# Reshaping a minibinder against a bacterial MerR-type protein

The starting design was a helical minibinder of 65 residues, and it had no clearly defined position on its target, a bacterial HTH merR-type domain-containing protein. All structures and binding changes described here are computational predictions, not experimental observations.

Target sequence: MVSRKDGKAVFVISIAAELADVHPQTLRIYERKGLIRPVRTASNIRLFSEEDIEKLKLIQKMTQDEGVNLAGVKRILELDKTVKEMHGMIENMEREIMELTHNMEEEIKKIHRSYRRDIVKMPNSTVLKYERSR

Starting binder sequence: SEFIRDDAEDLLRAIQAGDPAGVPNLVRLLEQAGLSPDQVRELRRAARASPEELRRFVERIIREQ

Each variant was made from the best design so far, called the current lead, and compared with it. Mutations always refer to the binder, and target residues are labelled as such.

## Helix 1, helix 2 and the connecting loop

For F to W at position 3 with D to Q at position 19, predicted binding to the target was lower. One mutation enlarged an aromatic ring in helix 1, and the other removed a negative charge from the following loop. Neither design could be placed reliably on the target, so contacts offered no explanation. The starting design remained the current lead.

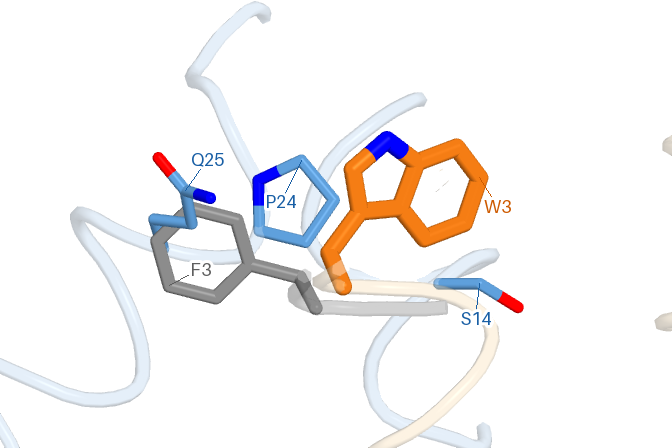
F to W at position 3, with the old binder laid onto the new pose, showing the old side chain in gray, the new one in orange and target S14, P24 and Q25 in blue. Here and below, any dashes link polar atoms that lie close in one sampled model; the text follows the consensus of the predictions, so the two can differ.

Computationally, the binder carrying A to E at position 21 and N to A at position 25 bound far more favorably than the current lead. A defined complex emerged, in which E21 of helix 2 rested against target T41 and L47, while A25 grazed target V12 and L47. Alanine may have suited that nonpolar patch better than the larger, polar asparagine, but neither mutation was tested alone. Both were carried forward.

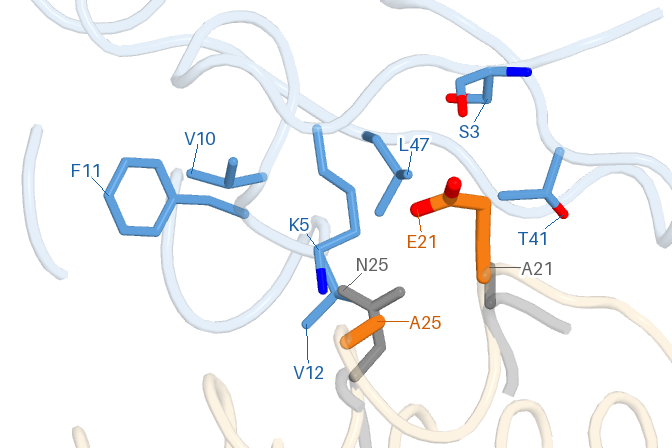
A to E at position 21 and N to A at position 25, with target residues including V10, V12, T41 and L47.

Predicted affinity following D to N at position 19 turned out far lower. In the loop, D19 had hydrogen-bonded to target T41 and S43, including the backbone of S43. With N19, the binder's placement became uncertain. Asparagine is about the same size but lacks the charge and replaces an accepting oxygen with a donor group, which suggested that the carboxylate itself mattered. D19 stayed.

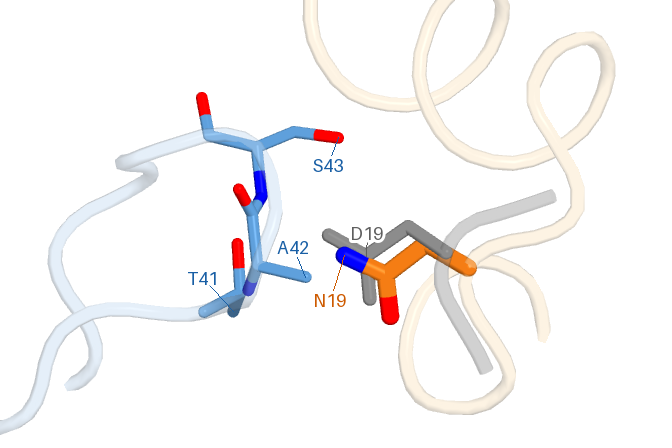
D to N at position 19, laid onto the earlier design's pose beside target T41, A42 and S43.

The variant with A to Y at position 14 and R to Y at position 28 was predicted to be a much worse binder than the current lead. A14 had lightly brushed target S43 and I45, and R28 had leaned on target V10. The variant had no dependable pose and was dropped. A rigid ring may have crowded either site, though the two effects could not be separated.

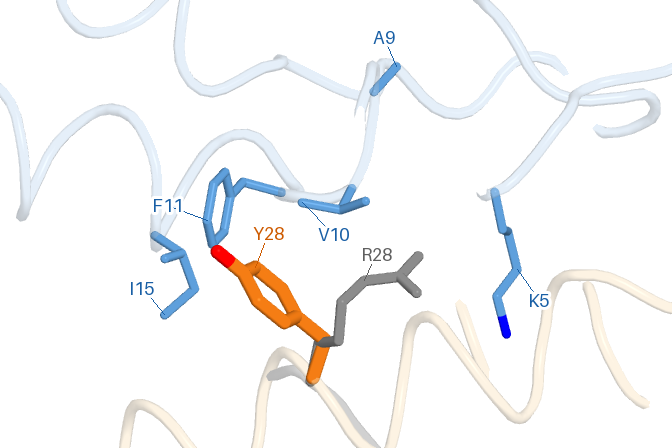
R to Y at position 28, laid onto the earlier design's pose near target K5, A9, V10, F11 and I15.

When L to V at position 11 and D to A at position 19 were assessed, the modelled binder fell far short of the current lead. L11 in helix 1 had nestled against target V12 and I45, but the variant lacked a clear binding mode. Valine has less reach than leucine, and alanine cannot make aspartate's side-chain hydrogen bonds, so either could have been responsible. Neither was kept.

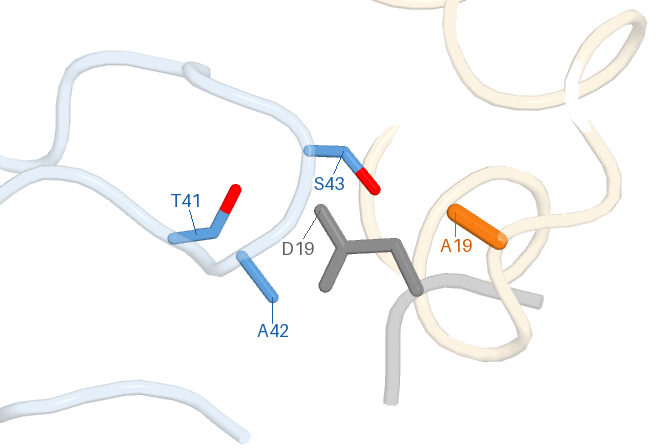
D to A at position 19, with target T41, A42 and S43.

## The binder's helices and the target's helical surface

With I to R at position 4 and Q to H at position 32, the binder's predicted hold on the target was essentially unchanged. I4 had only skimmed target S14, whereas R4 formed a salt bridge with target E18. H32 kept the contact Q32 had made with target I15, reached target L19 and hydrogen-bonded to target E18. The cost of pulling polar groups out of water may have offset these additions. The current lead stood.

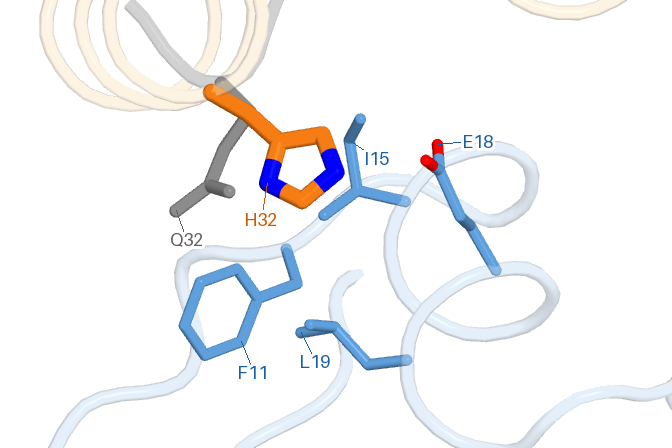
Q to H at position 32, with target F11, I15, E18 and L19.

For D to L at position 7 with A to I at position 25, computed binding was far lower. D7 had lain against target V12 and hydrogen-bonded to both the side chain and backbone of target S14. Leucine cannot supply those bonds, and branched isoleucine may have been too bulky beside target V12 and L47. The variant had no well-defined orientation and was set aside.

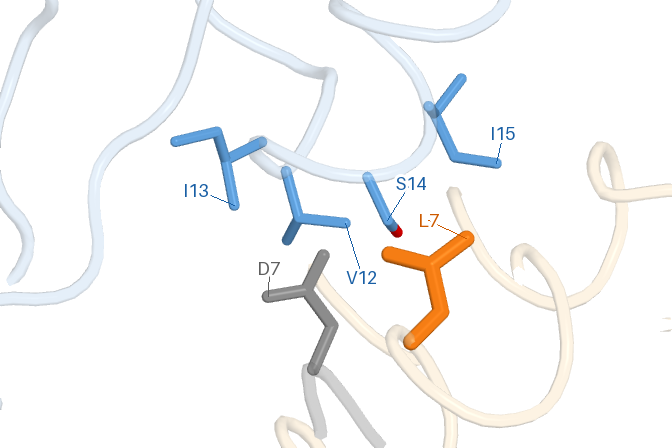
D to L at position 7, laid onto the earlier design's pose near target V12, I13, S14 and I15.

Computationally, the binder carrying D to E at position 7 and A to I at position 14 bound far less favorably than the current lead. Its interface could no longer be placed with confidence. Glutamate kept the charge, but its extra carbon may have misaligned the carboxylate with target S14. Alternatively, isoleucine may have crowded target S43 and I45. Both mutations were discarded.

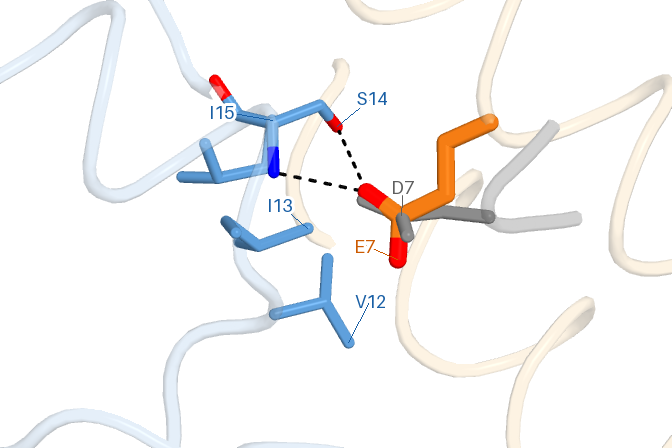
D to E at position 7, with target V12, I13, S14 and I15.

## In and around the loop

Predicted affinity following G to A at position 22 turned out higher. Neither residue made a lasting contact with the target, although I4, over in helix 1, gained one with target I15. Alanine favors a helix more than flexible glycine does, so it plausibly steadied helix 2 and helped indirectly. This variant became the current lead.

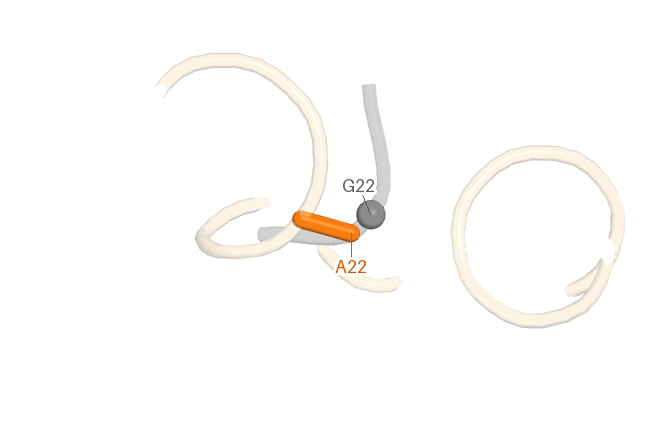
G to A at position 22, with no target residue close enough to be drawn.

The variant with D to S at position 19 was predicted to be a far worse binder than the current lead. It lost the defined pose in which D19 had bonded to target T41 and S43. Serine can form hydrogen bonds but is shorter and neutral. As with asparagine, polarity alone seemed insufficient, and aspartate was retained.

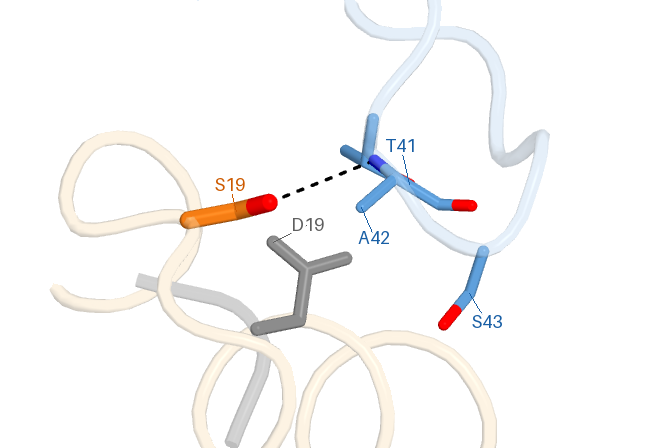
D to S at position 19, with target T41, A42 and S43.

## The surface around target V12

When L to F at position 11 was assessed, the modelled binder greatly underperformed the current lead. Leucine had fitted against target V12 and I45, whereas phenylalanine left the complex unresolved. Both are hydrophobic, so the likely difficulty was the shape of the broad, flat ring. L11 stayed.

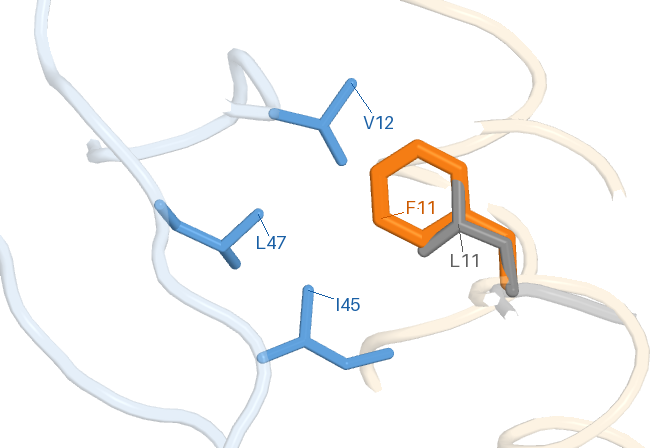
L to F at position 11, laid onto the earlier design's pose near target V12, I45 and L47.

With A to F at position 25, the binder's predicted hold on the target loosened sharply. In the current lead, the methyl group of A25 sat directly against target L47, while the variant had no reliable placement. There was probably too little room for a ring, consistent with the earlier variant containing isoleucine here. Alanine was kept.

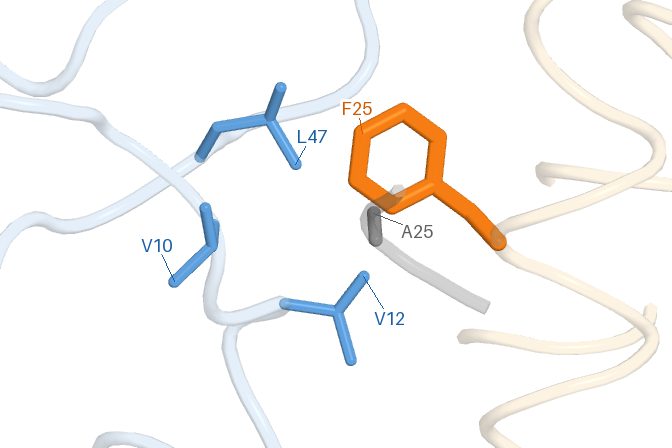
A to F at position 25, with target V10, V12 and L47.

For D to F at position 7, computed binding was far lower. D7 had contacted target V12 and S14 and hydrogen-bonded to the latter, and no convincing pose survived its replacement. This single mutation showed that position 7 was sensitive in its own right, presumably through lost hydrogen bonds, added bulk or both. It was not adopted.

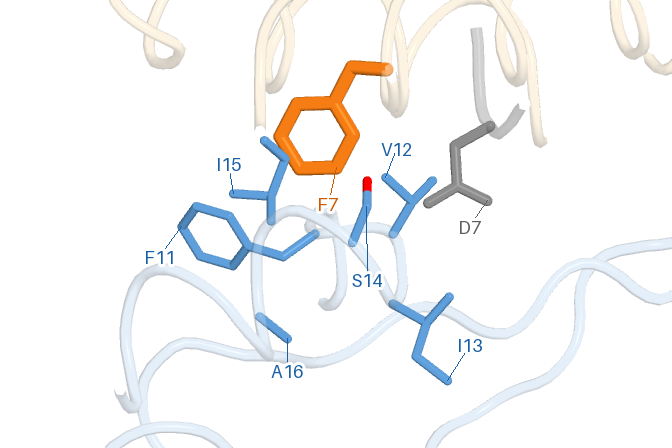
D to F at position 7, laid onto the earlier design's pose beside target residues F11 through A16.

Computationally, the binder carrying L to N at position 11 bound much less favorably than the current lead. The contacts with target V12 and I45 gave way to an uncertain arrangement. Asparagine is close to leucine in size, but its polar amide was probably a poor partner for those hydrocarbon side chains. Leucine remained, apparently suiting the site in both shape and chemistry.

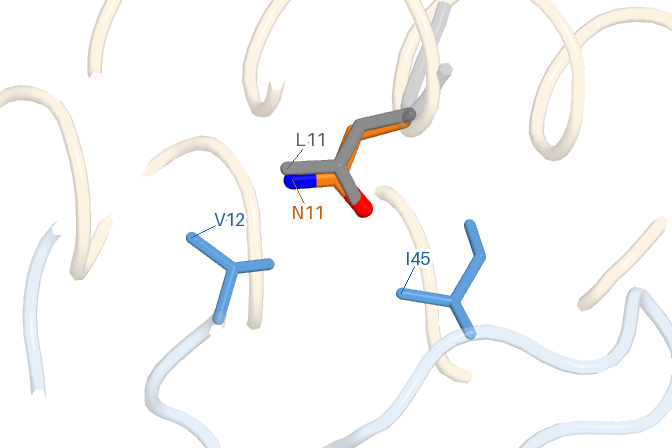
L to N at position 11, laid onto the earlier design's pose near target V12 and I45.

## Along helix 2 and helix 1

Predicted affinity following V to L at position 23 and R to A at position 28 turned out higher. Position 23 made no persistent target contact before or after, and A28 met target V10 and F11 just as R28 had. The contacts therefore did not explain the gain. Leucine may have stabilized helix 2, or alanine may have suited the nonpolar surface better than a long, charged arginine. Both mutations entered the current lead.

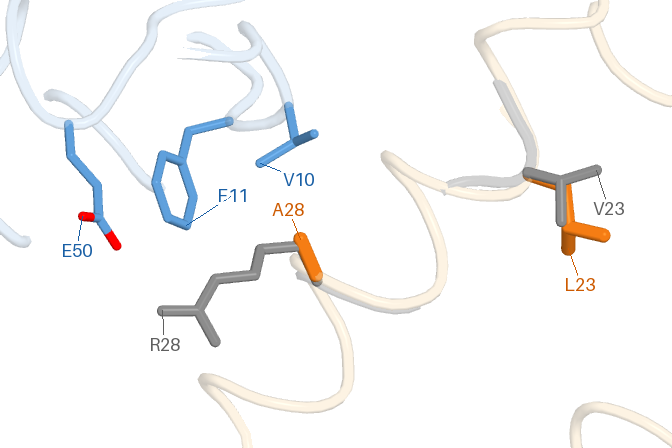
R to A at position 28 and V to L at position 23, with target V10, F11 and E50.

The variant with A to K at position 17 was predicted to be about as good a binder as the current lead. Neither side chain, at the end of helix 1, engaged the target consistently, so the added length and charge probably went into solvent. The mutation was not carried forward.

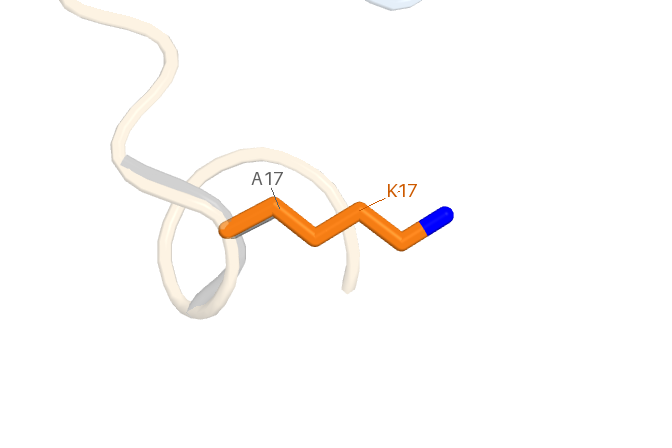
A to K at position 17, with no target residue near enough to be shown.

When Q to E at position 16 was assessed together with A to K at position 17, the modelled binder performed much like the current lead. Both positions lacked stable target contacts before and after, which likely explained their tolerance of new charges. The current lead was unchanged.

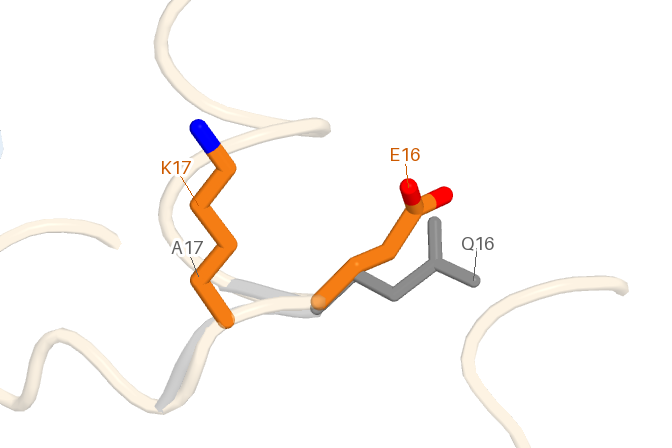
Q to E at position 16 and A to K at position 17, with no target residue within drawing range.

With D to V at position 7 and A to M at position 28, the binder's predicted hold on the target loosened greatly. No trustworthy pose remained. Valine could not reproduce the hydrogen bonds to target S14, a likely cause given the other variants at position 7, although methionine might also have disturbed the fit against target V10 and F11. Neither mutation was kept.

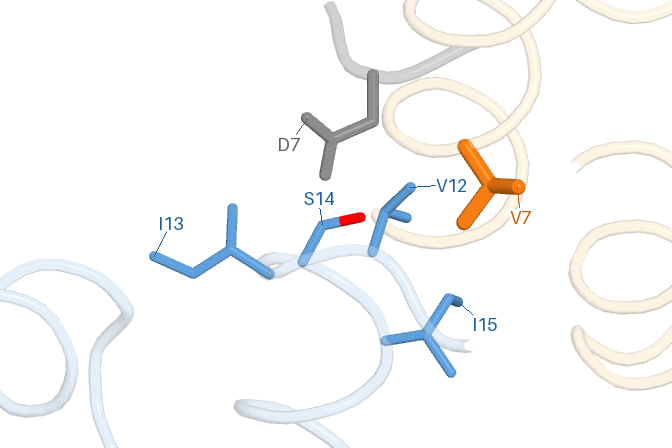
D to V at position 7, laid onto the earlier design's pose near target V12, I13, S14 and I15.

## The whole interface

The best design overall combined A to E at position 21, G to A at position 22, V to L at position 23, N to A at position 25 and R to A at position 28, all in helix 2. It was predicted to bind far better than the starting design, with a confidently modelled interface.

Final binder sequence: SEFIRDDAEDLLRAIQAGDPEALPALVALLEQAGLSPDQVRELRRAARASPEELRRFVERIIREQ

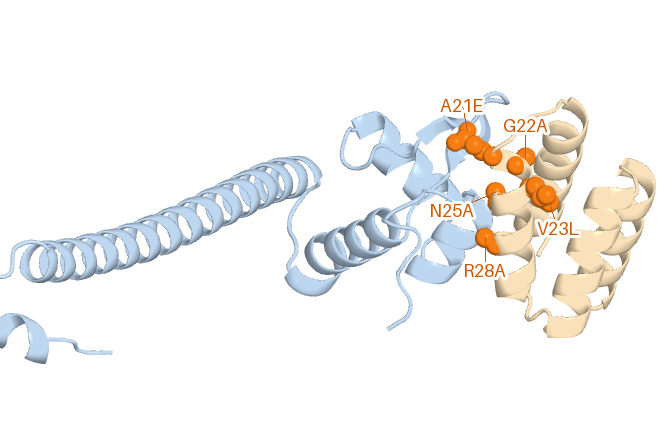
The whole final complex, with the target in pale blue, the binder in pale orange and the side chains that differ from the start as orange spheres.

Against this target, the predictions favored two aspartates flanking a closely fitted hydrophobic patch. Binder D7 hydrogen-bonded to target S14, and binder D19 to target T41 and S43. Between them, position 11 favored leucine against target V12 and I45. Alanine suited position 25, beside target L47, and served well at position 28, against target V10 and F11.

Other contacts completed the surface, though none was tested by a single mutation. Binder F3 lay against target H23 and P24, and binder E21 against target T41. Binder I4, L29 and Q32 gathered around target I15, with Q32 also reaching target L19. Away from the target, the favored design carried helix-friendly alanine and leucine at positions 22 and 23.

The predictions argued against replacing either aspartate, putting an aromatic or polar residue at position 11, or adding bulk at position 25. Large residues at position 14, and tyrosine or methionine at position 28, were also suspect, but appeared only in paired mutations. Extra polar contacts with target E18 and new charges at binder positions 16 and 17 were tolerated without improving predicted binding.